The target was the prolamin-like domain-containing protein from Citrus.

Target sequence: MLNPMNSHFRRRQLTSIFYKKCTKKMTSDCSENIFVYMFDDVEVNRTCCLELVQMGEACHFALVENVFSSPVYKANANSGLLRSRNLWNQCAILADEYD

Starting nanobody, numbered sequentially along the chain: QVQLVESGGGLVQTGGSLRLSCAASGRTLSTFSVGWFRQAPGKEREFVSSITAGSSTTFYANSVKGRFTISRDNAKNTVYLQMNSLKAEDTAVYYCAAANPFIIYFTDAEDVDYWGQGTQVTVSS

Predicted structure:
């Protein structure tokens, strides 16, 4: 069986390029707002909701999954993943209303 | 927007210590991945150390492991780099860098959203 650590390092390089592309689709202010929302009771403002939807669901959940699968944040995965799904649903409804 | 201000650089003898500081103007650093890069003359900017958003997990380049310590003081909105056992090869301009918190393994200059202006560290024999 291959060592997961070796596989992790090589996949990290390839997936890092994808994650970087995703993060470039949002402003720094909105990335911060959305990141904090996953851990705490803060509001995500309308501008950042629209940026999130513009970035797209695939990027959003890829970034979120990467965060909560890491040893750094995995202890918060249950609540963080739930909050992230709820945020996406709220922002998608808001964005549809303004289109 | 984030503006990063470094301080603490200077001239020090081999074996000495320096402590670099990085503060953000008007913004909290606790919600960024923050790190240090350095650039010696004629070389590319290279990763030194980083600390994650929120959790304060740390990463180090092999060349500085055991000698340098990155830390975060949220009360002062400041990230530090304690540099001990300095060597001539540590001579460089040191840059504070901040990155999107979704980038956990913050080791590449391409990951950086905001750079400081840099502070010179010179290690003389």

The structures and outcomes below are all model predictions, and none has been tested experimentally.

## Candidate 1: N100Y+F102L

Both changes were in the binder's CDR3. Asn100 had rested against target Thr23 and hydrogen-bonded to target Ser31, while Phe102 had nestled among target Ser31, Phe35, Met38, Leu63 and Val67. With both changes, predicted engagement was severely impaired relative to the starting design, which remained the baseline.

The variant could not be placed reliably on the target. A bulky tyrosine may have crowded one site, or leucine underfilled the other, but their effects could not be separated.

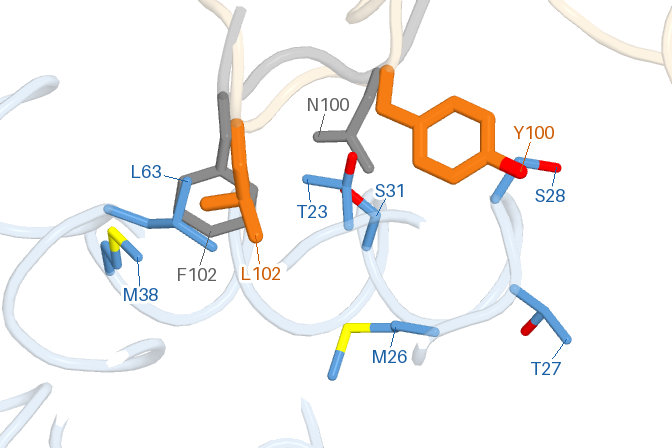
N100Y+F102L, with old side chains in gray, new ones in orange, and target residues including Thr23, Ser31, Met38 and Leu63 in blue. Here and below, any dashes link polar atoms that lie close in one sampled model; some don't hold up in repeat predictions, and the text doesn't count them.

## Candidate 2: N100R

Binder Asn100, the partner of target Thr23 and Ser31, became arginine. With this change included, the binder was predicted to fall far short of the baseline.

Arg100 hydrogen-bonded to the target backbone at Thr23 and Met26, but other binder residues lost contacts with target Glu32, Phe35 and Val67. Accommodating the long side chain probably cost more than its new bonds returned.

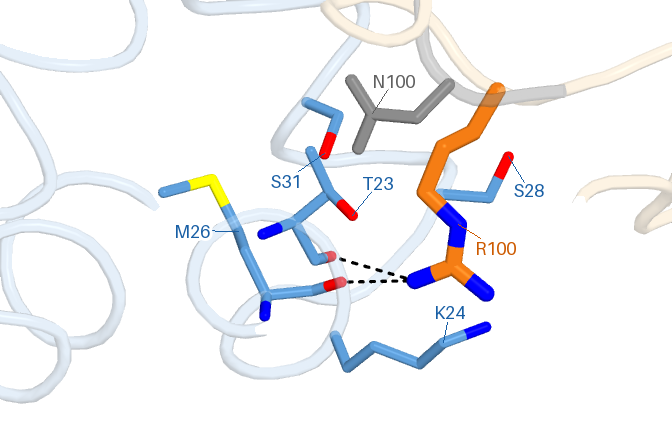
N100R beside target Thr23, Met26 and Ser31.

## Candidate 3: F102M

Methionine replaced binder Phe102 in the hydrophobic patch formed by target Phe35, Met38, Leu63 and Val67. The prediction was for much weaker binding than the baseline.

Met102 kept those partners and traded target Ser31 for Ile34, but the binder shifted, and its Ile103 came off target Thr23. A flexible chain apparently could not stand in for a broad, rigid ring.

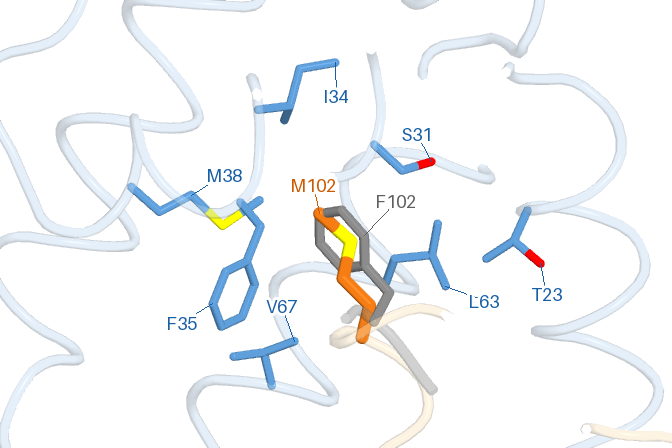
F102M among target Ile34, Phe35, Met38, Leu63 and Val67.

## Candidate 4: S55I+I103V

Ser55 in CDR2 had only grazed target Val72 and Tyr73, and Ile103 in CDR3 had leaned on target Tyr19 and Thr23. According to the prediction, this variant bound about as well as the baseline, so it was not kept.

Ile55 now pressed against Val72 and Tyr73, whereas Val103 retained only Thr23. Binder Asn100 also moved its hydrogen bond from target Ser31 to the Thr23 backbone. Gains and losses may have cancelled, or neither change mattered much.

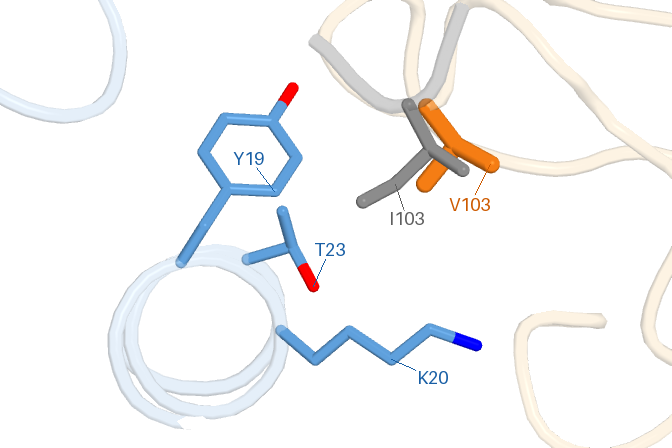
I103V next to target Tyr19, Lys20 and Thr23.

## Candidate 5: D113P

Asp113, late in CDR3, had made only glancing contact with target Lys24. Proline here was expected to lower affinity sharply, and the baseline stayed.

No dependable binding pose emerged, and so small a contact does not explain the loss. Proline restricts the backbone and removes its amide hydrogen, so it may have distorted the loop.

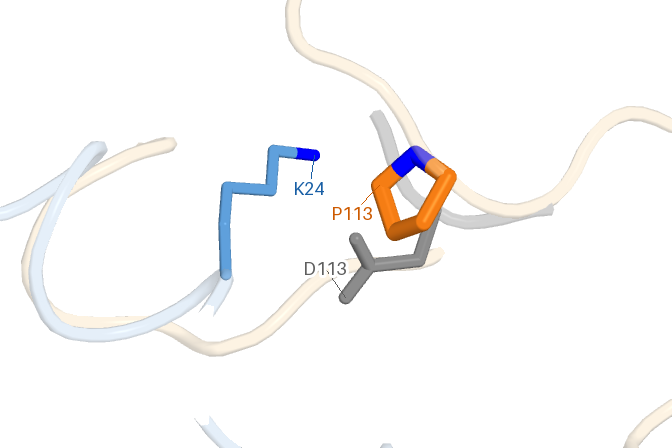
D113P laid onto the earlier design's pose, near target Lys24.

## Candidate 6: D111E

Asp111 in CDR3 had lain against target Lys20 and formed a salt bridge with it. In the model, the glutamate variant looked neither better nor worse than the baseline and was not adopted.

Glu111 merely brushed target Arg12, Ser16 and Lys20, but binder Asp113 picked up a salt bridge to Lys20. Keeping the loop's negative charge, with another acid taking over the pairing, plausibly compensated.

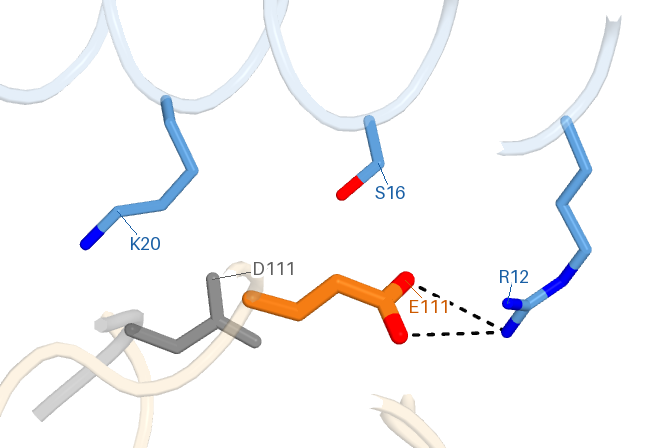
D111E with target Arg12, Ser16 and Lys20.

## Candidate 7: I104T

Ile104 in CDR3 had sat against target Val67, Val72 and Tyr73. Once the binder took on threonine there, its predicted engagement fell below the baseline.

Thr104 held only Val67, and binder Thr52 and Thr57 also lost touch with target Val72. A smaller side chain bearing a hydroxyl probably suited this greasy surface poorly.

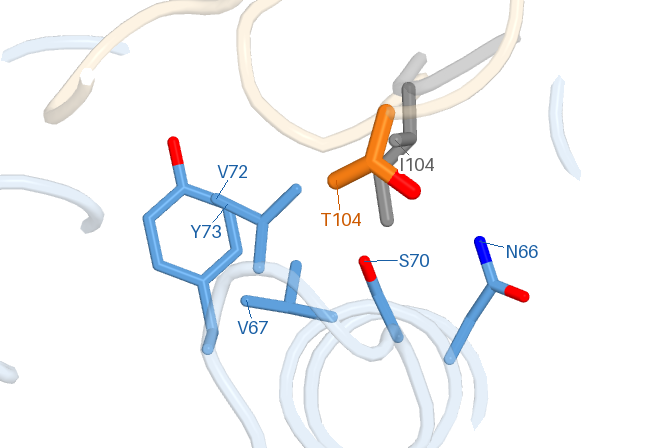
I104T facing target Val67, Val72 and Tyr73.

## Candidate 8: T31S

Thr31 in CDR1 had hydrogen-bonded to target Glu32 and touched both Glu32 and Val36. With T31S included, the binder was predicted to outbind the baseline, and the change was carried forward.

The binder's new Ser31 kept both interactions with Glu32 and gave up Val36. That suggested the hydroxyl was the useful part, although the contacts did not explain why removing a methyl group helped.

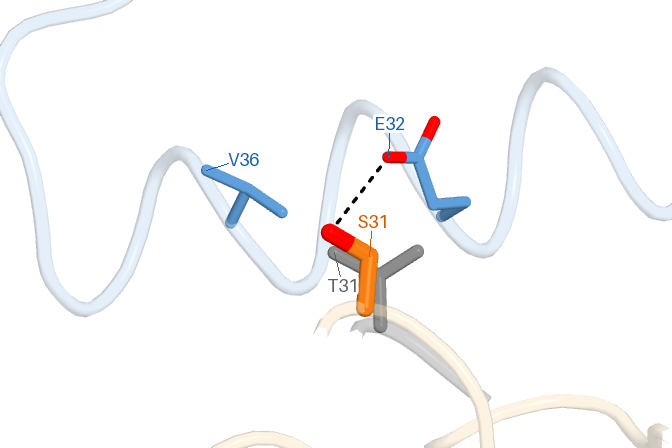
T31S near target Glu32 and Val36.

## Candidate 9: G54R

Gly54 in CDR2 had made no lasting contact with the target. The computed call for arginine was improved binding, and G54R joined T31S in the baseline.

Arg54 lay against target Phe35 and Phe39 and formed a salt bridge with target Asp40. Binder Tyr114 also gained a hydrogen bond to target Ser28. Arginine likely suited the site because it could cover aromatic surface while delivering a positive charge to the neighbouring acid.

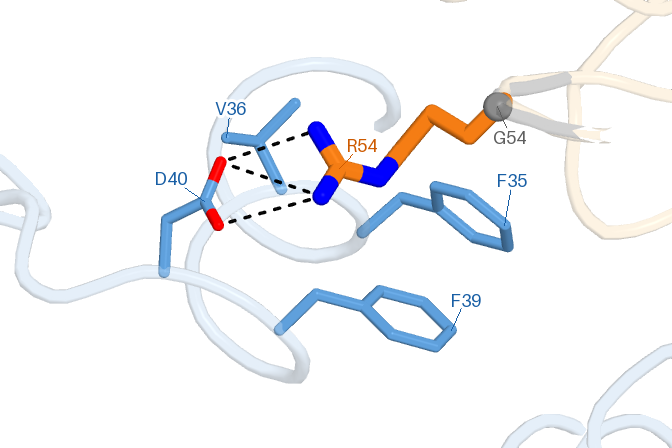
G54R alongside target Phe35, Val36, Phe39 and Asp40.

## Candidate 10: D111N

Binder Asp111, salt-bridged to target Lys20, became a neutral amide of nearly the same size. This was expected to leave affinity far below the baseline.

Asn111 had no stable target contact, the pose moved, and binder Ile104 lost target Val72. Since glutamate had been tolerated, charge seemed to matter more here than exact shape.

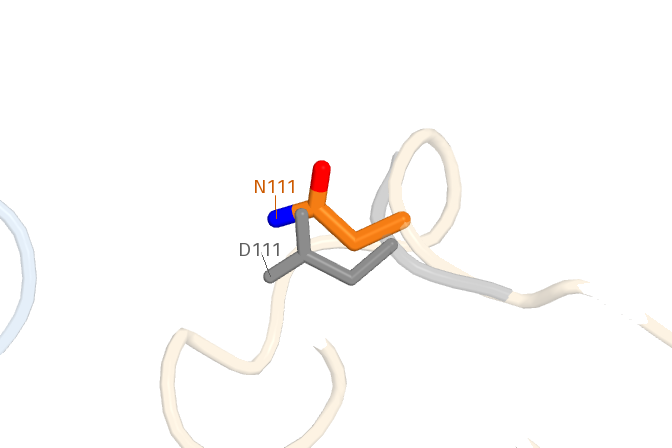
D111N, with the old binder laid onto the new pose and no target residue close enough to draw.

## Candidate 11: I104N

Asparagine replaced binder Ile104 at its contact with target Val67, Val72 and Tyr73. As modelled, this looked like a far worse binder than the baseline.

Asn104 only skimmed target Asn66, Val67, Ser70 and Tyr73. An amide is costly to bury without hydrogen-bond partners, and, as with threonine, polarity was the likely problem.

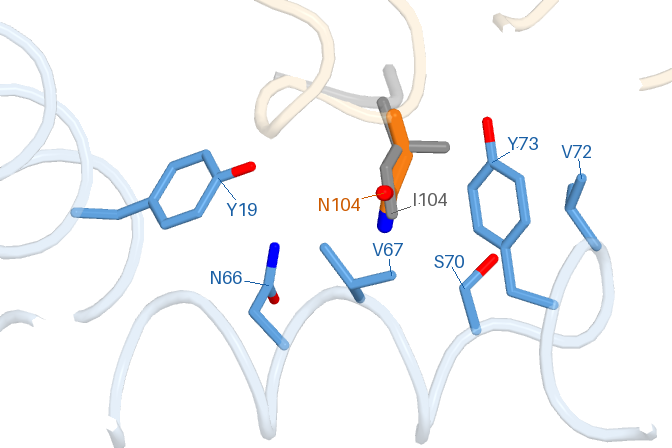
I104N near target Asn66, Val67, Ser70, Val72 and Tyr73.

## Candidate 12: T28P+I104V

Thr28 in CDR1 had scarcely reached target Glu32, while binder Ile104 had covered target Val67, Val72 and Tyr73. With this pair, predicted engagement was enhanced, and both changes entered the baseline.

Val104 kept all three partners. Valine is about the size of threonine, which supported polarity as the earlier trouble. Pro28 still only grazed Glu32, but neighbouring binder Arg27 gained close contacts with target Ser28 and Glu32. Proline may have steadied CDR1, though neither change was tried alone, so neither could be given the credit.

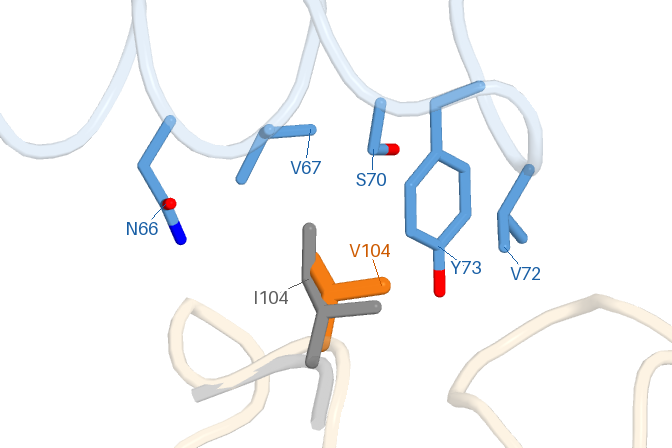
I104V against target Val67, Val72 and Tyr73.

## Candidate 13: N100K

Binder Asn100, still touching target Thr23 and hydrogen-bonded to target Ser31, became lysine. Carrying this change, the binder was predicted to underperform the baseline by a wide margin.

Lys100 settled on target Tyr19 instead, the pose shifted, and binder Arg27 lost its hold on target Ser28. Together with the arginine result, this suggested little room for a long, positively charged side chain.

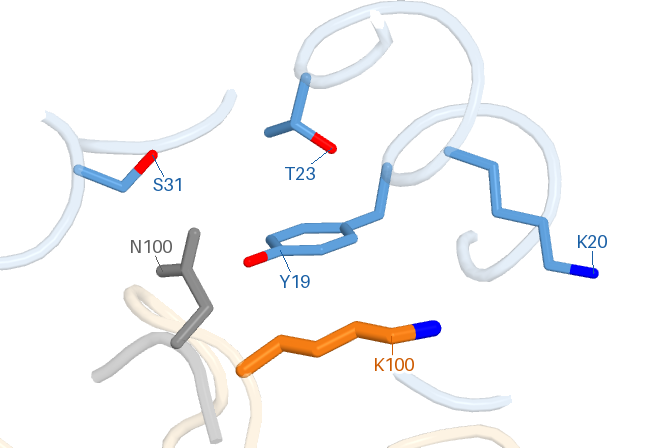
N100K with target Tyr19, Lys20, Thr23 and Ser31.

## Candidate 14: V34M

Val34 in CDR1 had no persistent target contact. According to the prediction, the methionine variant bound much like the baseline, which was retained.

Met34 did not engage the target either. This position usually faces into a nanobody's core, where another hydrophobic residue was presumably acceptable.

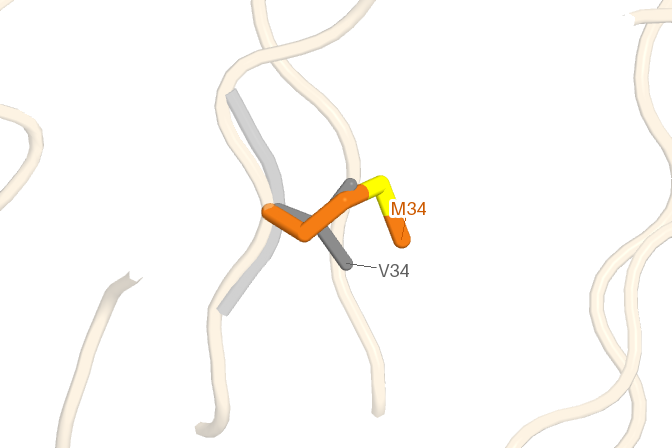
V34M, with no target residue near enough to show.

## Candidate 15: Y105E

Tyr105 lay in CDR3 without a steady partner on the target. Glutamate there was expected to leave affinity about intact, and it was not carried forward.

Glu105 found no partner either. Binder Phe102 added a contact with target Ile34, and binder Val104 one with target Ser70, without evident benefit. The new charge was probably tolerated because it stayed outside the interface.

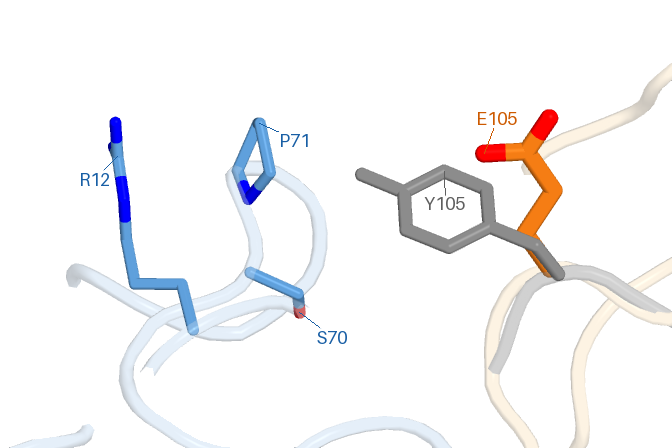
Y105E with target Arg12, Ser70 and Pro71.

## Candidate 16: T107S

Thr107, also in CDR3, had made no consistent contact with the target. The serine variant looked like neither a stronger nor a weaker binder in the model, so the baseline stood.

Ser107 likewise stayed clear of the target, and the lost methyl group apparently contributed little.

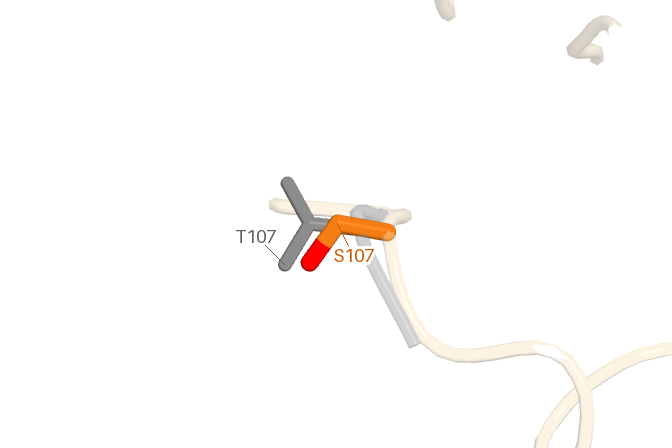
T107S, with no target residue within drawing range.

## The best design and what the target wants

The best design was candidate 12, carrying T28P+T31S+G54R+I104V. It was predicted to bind far better than the starting nanobody, and its interface was modelled with confidence.

Final sequence: QVQLVESGGGLVQTGGSLRLSCAASGRPLSSFSVGWFRQAPGKEREFVSSITARSSTTFYANSVKGRFTISRDNAKNTVYLQMNSLKAEDTAVYYCAAANPFIVYFTDAEDVDYWGQGTQVTVSS

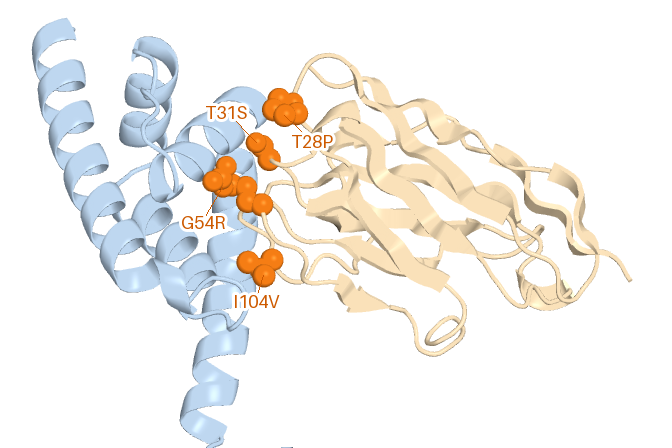
The final complex, with the target in pale blue, the binder in pale orange, and side chains that differ from the start as orange spheres.

The predictions favored a hydrophobic centre supplied by CDR3. That meant an aromatic ring at binder position 102 against target Phe35, Met38, Leu63 and Val67, and a nonpolar branched residue, valine or isoleucine, at 104 against target Val67, Val72 and Tyr73. Binder Pro101 and Ile103 added contacts with target Phe35 and Thr23, respectively. At binder position 100, compact, neutral asparagine fared best among the residues tried.

Around that centre, they favored complementary charges: an acid at binder position 111 near target Lys20, and arginine at 54 reaching across target Phe35 and Phe39 to Asp40. Serine was preferred to threonine at binder position 31, beside target Glu32. The model also paired binder Arg27 with target Asp29 and Glu32, and binder Asp108 with target Lys20, though neither binder position was varied.

The predictions argued against long or bulky residues at binder position 100, losing the ring at 102, polar residues at 104, neutralizing 111, and proline at 113. Binder positions 34, 105 and 107 each tolerated the one substitution tried, with no predicted gain.